Designing a minibinder against ferredoxin

The target is ferredoxin: MPKYVIEQVRDECIGCGVCAGLCPDNWEMAEDGKSNLLNAELDDLGCNMEAAQSCPVNCIHIYEVTDGERKQLI

The starting design is a 77-residue minibinder: SKISKKDLFSFMAHLLVARDDPKERERIVEEFAKKGLPGEVLLDIDNMVKNADLKEPMHVVMKRLMKRADELIKEFN

In silico complex, binder last:
């Protein structure tokens, strides 16, 4: 089981590119002008918390998984 | 004194969302000045945003802003 799960509400993404710039290891710009999340299940958040915190439309959500239960962090 | 990379990138992203609204950009500049971003840095980035062609995709402009932000961070930190 991963420790963290990331969910992107892609319909809300406006294509500003900040997540891909802050966190290029896990976010990249797609052909439709929105960003793609590369790995949604992680044991280490790395740069993903900063990416989520910097999103101007708050379309990136992060959950901590403990004993099969999810707690929303952002 | 030290520039927060997260705060600077957040500033750039919010500015881009508001790139065609000068009053909203001014409000955003004032907001991030209160967070401690240096006025010189805020003005430099704001000038880049307001002078960018509105037809450019935001992520293309953001790439250019991030290059400049890296330079400013090195200069001020």

The site on ferredoxin combines a loop stretch from I14 to G17, the loop residue P56, and the helical residues V18, G21, L22, E50, Q53 and S54. Much of this surface is nonpolar, with E50, Q53 and S54 supplying polar side chains. The binder meets it with helices 1 and 4. All structures and binding outcomes here are computational predictions, and none comes from an assay.

1. The starting design is the first baseline, and the variant changes F to I at position 9 and H to Y at position 59. F9, in helix 1, rests on target V18 and L22, while H59, in helix 4, touches target M29. Predicted binding is essentially unchanged, so the baseline stays. I9 keeps only L22, and Y59 keeps M29 while forming a main-chain hydrogen bond with the backbone of target G15. A loss and a gain may be cancelling.

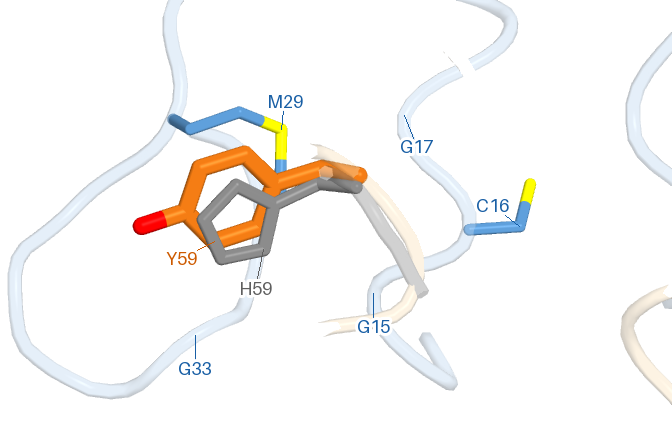
H to Y at position 59 near target G15, C16, G17 and M29, with the old side chain gray, the new one orange and target residues blue. These views use one predicted model apiece and draw its polar contacts as dashes; the discussion ignores those that don't recur across predictions.

2. Next come S to Q at position 10 and L to V at position 16, both in helix 1. S10 lies against target S54, and L16 just grazes target C16. Adding these substitutions is expected to make binding tighter, and both are carried forward. Q10 keeps S54 and hydrogen bonds to the backbone of target Q53, whereas V16 makes no lasting contact. Binder M66 gains target L22, and binder F9 loses target V18. The hydrogen bond is a plausible contributor, though either substitution could be responsible.

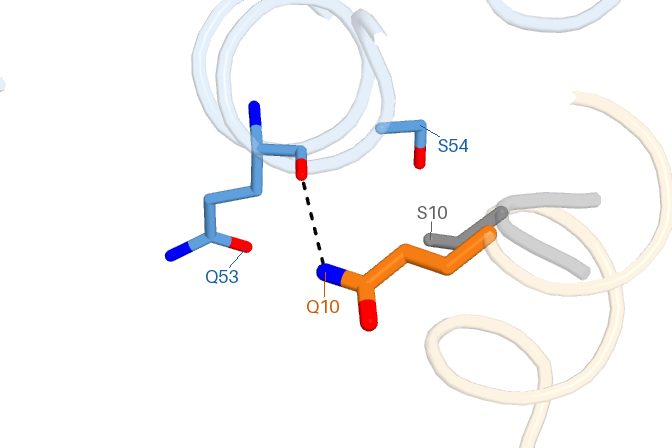
S to Q at position 10, with target Q53 and S54.

3. Take K to F at position 6 with M to I at position 62. K6, in helix 1, touches target Q53, and M62, in helix 4, covers target G17 and V18. The pair is predicted to hurt binding badly and is dropped. The binder can no longer be placed reliably, leaving no contacts to interpret. Branched isoleucine may fit the target loop less well than flexible methionine.

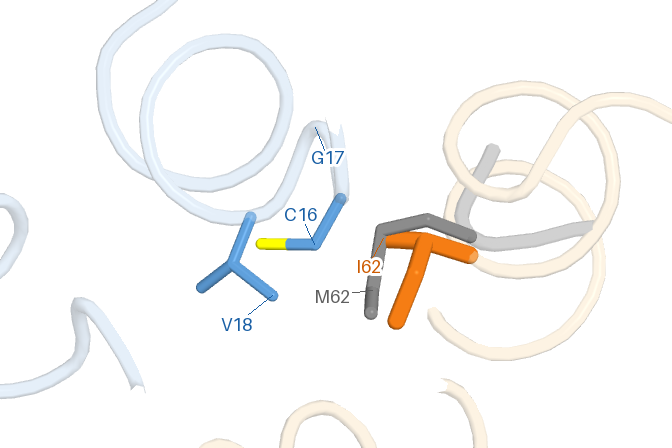
M to I at position 62, with target C16, G17 and V18.

4. This variant changes F to Y at position 9 and Q to S at position 10. F9 now touches target L22 and E50, while Q10 contacts target S54 and bonds to the Q53 backbone. Computed binding improves, making this the baseline. Y9 spreads over target V18, G21 and L22, and S10 hydrogen bonds to the S54 backbone. Binder K5 and K6 also gain L22, although some contacts elsewhere lapse. Better seating of the ring on the nonpolar helix may explain the gain, but the serine could share the credit.

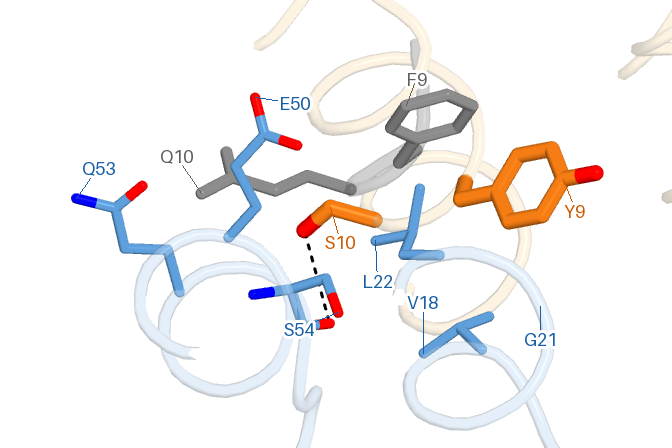
F to Y at position 9 and Q to S at position 10, with target V18, G21, L22, Q53 and S54.

5. Here the substitutions are K to N at position 6, Y to L at position 9, A to F at position 13 and H to I at position 59. On the target, K6 touches L22, E50 and Q53, Y9 covers V18, G21 and L22, and A13 sits against C16, V18 and P56. H59 has no stable partner. Adding these should make binding far weaker, according to the prediction, and none is kept. No dependable arrangement emerges. Phenylalanine may be too big for the alanine's space, though any of the changes could contribute.

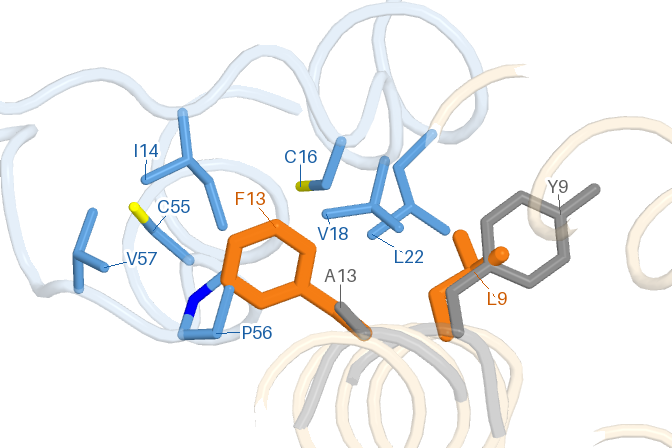
A to F at position 13 and Y to L at position 9, laid onto the earlier design's pose, with target C16, V18, L22 and P56.

6. Consider A to V at position 13 with H to R at position 59. A13 points from helix 1 toward target C16, V18 and P56, while H59 has no regular contact. The pair is predicted to hurt binding severely, so the baseline stands. The binder's position becomes uncertain. Since position 59 was making no steady contact, crowding by the valine seems the likelier cause, although the added charge cannot be excluded.

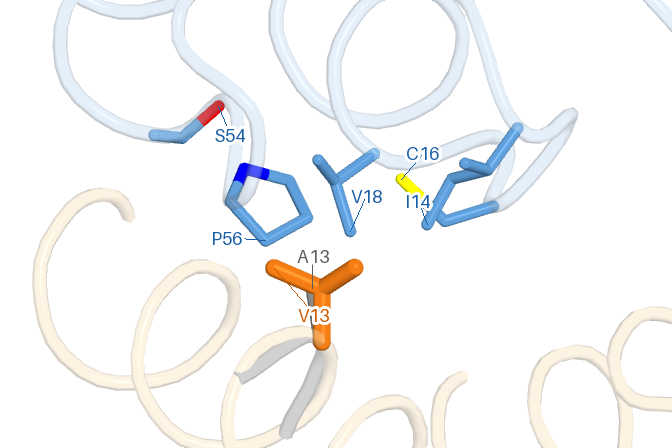
A to V at position 13, laid onto the earlier design's pose, with target C16, V18 and P56.

7. The only substitution here is M to L at position 58, in helix 4, where methionine touches target I14 and C16. Predicted binding improves relative to the baseline, and the leucine is retained. L58 rests on C16 alone, so the contacts do not explain the gain. Leucine has fewer rotatable bonds than methionine and may give up less freedom when it settles against the loop.

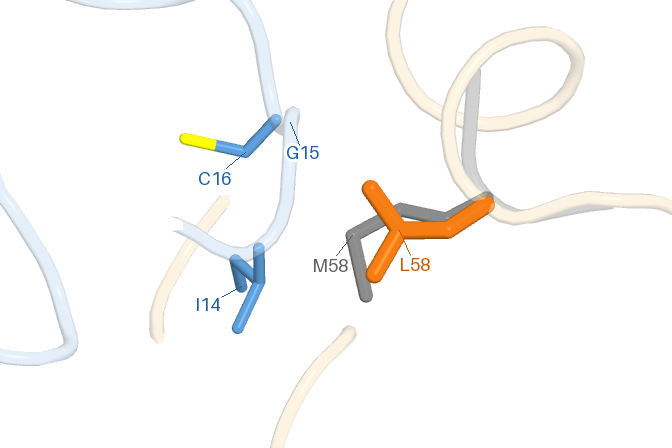
M to L at position 58, with target I14, G15 and C16.

8. This variant pairs A to L at position 13 with L to R at position 58. A13 nestles among target C16, V18 and P56, and L58 also meets C16. Adding them is expected to make binding much weaker, and both are discarded. The model finds no convincing way to dock the binder. Extra bulk at 13 and a charge against the nonpolar loop are both reasonable suspects.

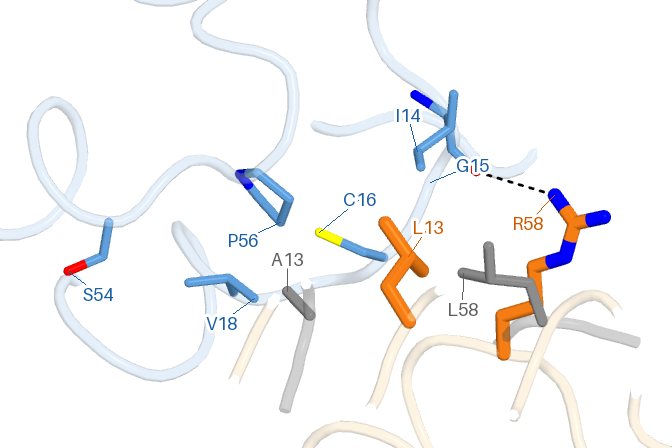
A to L at position 13 and L to R at position 58, with target I14, C16, V18 and P56.

9. Now take L to K at position 54 and L to A at position 58. L54, in a binder loop, has no consistent target contact, while L58 leans on target C16. The pair is predicted to hurt binding greatly and is not kept. K54 finds no partner either, and A58 merely brushes target I14. Binder A13 and M66 both lose target V18, suggesting that a shorter side chain at 58 unsettles neighbouring packing. The loop substitution could also act indirectly.

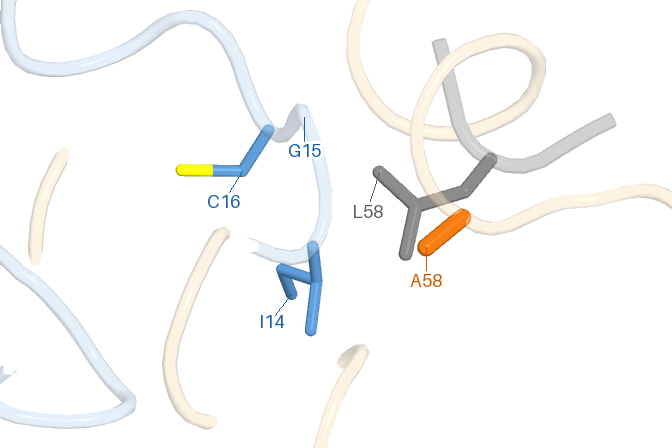
L to A at position 58, with target I14, G15 and C16.

10. The substitutions are K to F at position 6, S to H at position 10, I to V at position 28 and M to F at position 66. K6 touches target L22, E50 and Q53, hydrogen bonding to the last. S10 meets target S54, M66 covers target G17 and V18, and I28, in helix 2, has no steady contact. Modelled binding improves, and all four join the baseline. F6 spans L22, E50, Q53 and S54, while H10 keeps S54 and bonds to the Q53 backbone. F66 retains the methionine's partners, V28 stays unengaged, and binder K5 gains a hydrogen bond to the backbone of target G21. Broader packing and backbone bonds probably help, though no substitution can be singled out. F6 is tolerated here, which casts suspicion on I62 in variant 3.

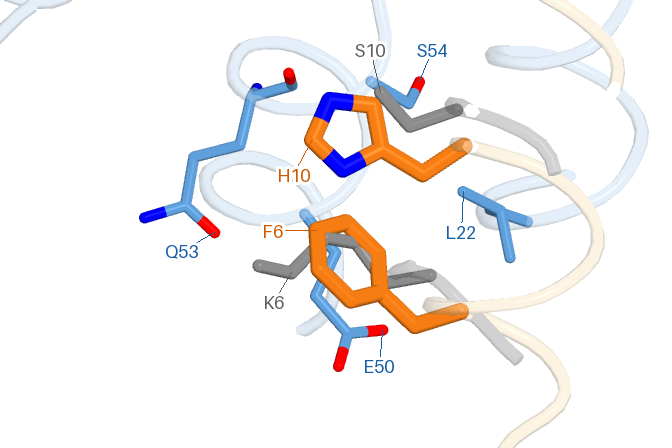
K to F at position 6 and S to H at position 10, with target L22, E50, Q53 and S54.

11. Next are K to F at position 5 and F to H at position 6. K5 bonds to the backbone of target G21 and touches L22, while F6 lies across target L22, E50, Q53 and S54. Adding these is expected to make binding far weaker, so neither is retained. The complex has no well-defined geometry. A phenylalanine side chain cannot donate lysine's hydrogen bond, and histidine offers a smaller, more polar ring, so both may cost something.

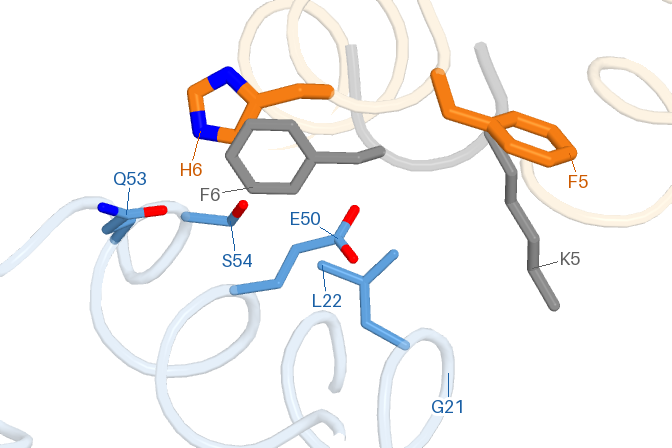
K to F at position 5 and F to H at position 6, with target G21, L22, E50, Q53 and S54.

12. Consider Y to M at position 9 with M to R at position 62. Y9 covers target V18, G21 and L22, and M62 touches target C16. The pair is predicted to hurt binding sharply, and the baseline holds. With no trustworthy placement to inspect, the cause is conjectural: losing the ring's flat surface, burying a charge beside C16, or both.

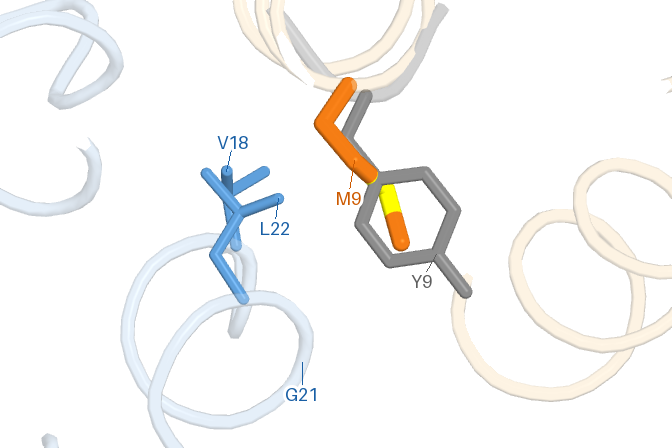
Y to M at position 9, with target V18, G21 and L22.

13. This variant combines A to V at position 13 with M to N at position 62. A13 contacts target V18 and P56, and M62 contacts target C16. Computed binding is greatly weakened relative to the baseline, and the variant is set aside. Its orientation on the target is unresolved. Every larger residue tried at 13 accompanies this result, which suggests a tight space, but short, polar asparagine may also be a poor replacement for methionine.

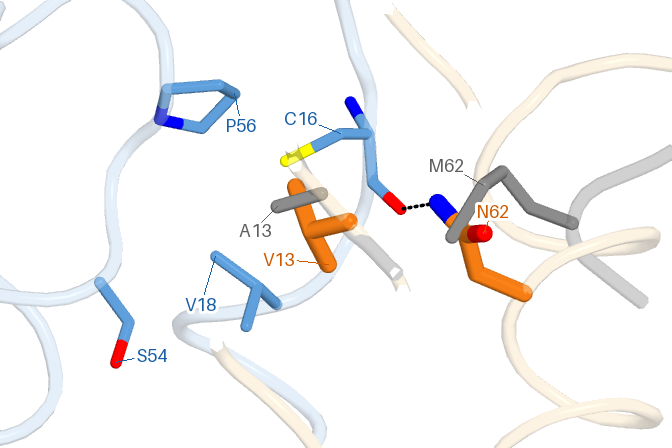
A to V at position 13 and M to N at position 62, with target C16, V18, S54 and P56.

14. Here the changes are Y to F at position 9 and L to F at position 58. Y9 lies on target V18, G21 and L22, and L58 now reaches target I14 as well as C16. Adding the pair is expected to make binding much weaker, so it is dropped. F9 preserves the tyrosine's contacts, whereas F58 holds I14 but loses C16. As in variant 9, poor fit against C16 may matter, though the missing tyrosine hydroxyl could too.

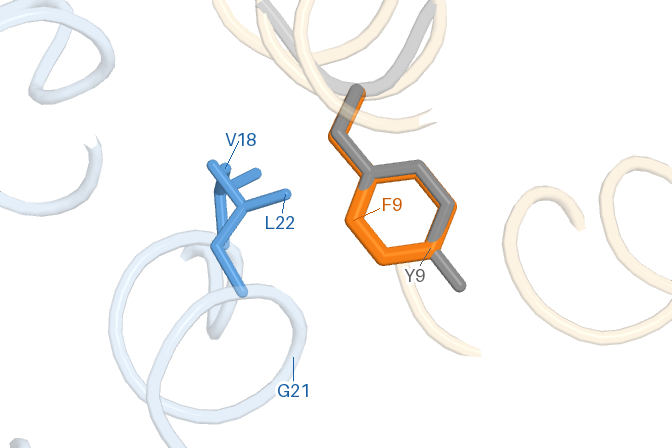
Y to F at position 9, with target V18, G21 and L22.

15. Take F to L at position 6 and H to F at position 14. F6 spans target L22, E50, Q53 and S54, and H14, farther along helix 1, rests on target P56. The pair is predicted to hurt binding substantially and is not carried forward. L6 keeps only E50, while F14 keeps P56 and adds S54. The reduced coverage at position 6 looks the likelier cause, although the larger ring at 14 might shift the helix.

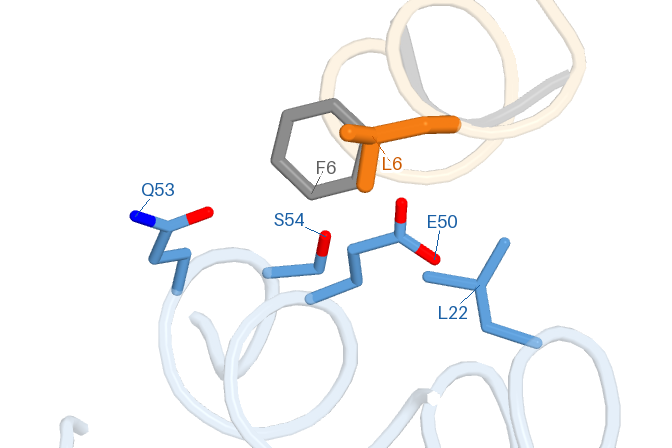
F to L at position 6, with target L22, E50, Q53 and S54.

16. This variant changes only H to K at position 14, where the histidine lies against target P56. Predicted binding is about the same, and the baseline keeps H14. K14 only skims P56, which suggests that close packing at this position contributes little.

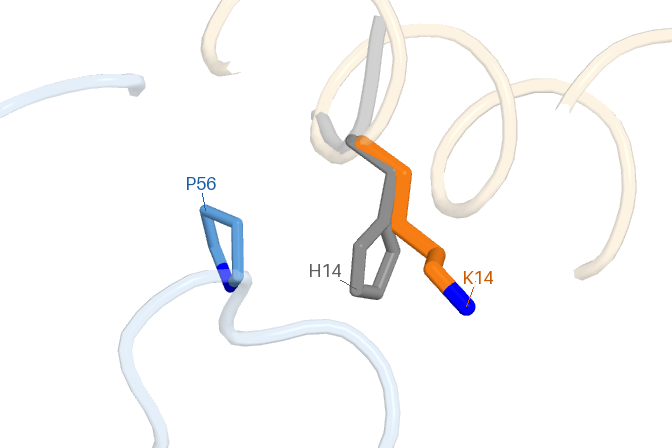
H to K at position 14, with target P56.

The best design overall is variant 10: SKISKFDLYHFMAHLVVARDDPKERERVVEEFAKKGLPGEVLLDIDNMVKNADLKEPLHVVMKRLFKRADELIKEFN

It differs from the start by carrying F6, Y9, H10, V16, V28, L58 and F66. It is predicted to bind far better than the starting design, and its interface is modelled with confidence.

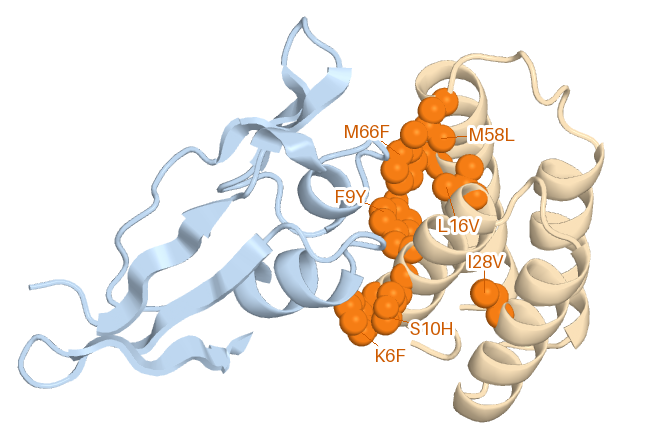
The whole final complex, with the target pale blue, the binder pale orange and side chains that differ from the start as orange spheres.

The predictions favor a binder that covers ferredoxin's nonpolar surface closely and hydrogen bonds to its backbone. On helix 1, that means a broad aromatic ring at position 6 across target L22, E50, Q53 and S54, and tyrosine at 9 over target V18, G21 and L22. Binder K5 and H10 supply the bonds to the backbone of target G21 and Q53. Position 13 favors alanine against target V18 and P56. Binder H14 and V17 also meet P56, and position 14 tolerates lysine.

On helix 4, the predictions favor leucine at 58 against target I14 and C16, methionine at 62 against C16, and a large nonpolar side chain at 66 over target G17 and V18. Only the gain from L58 is isolated, so the other preferences are inferred from combined changes. With that caution, they argue against anything larger than alanine at 13, a smaller replacement for phenylalanine at 6, loss of the hydrogen bond donor at 5, a tiny, aromatic or charged residue at 58, and a branched, polar or charged one at 62.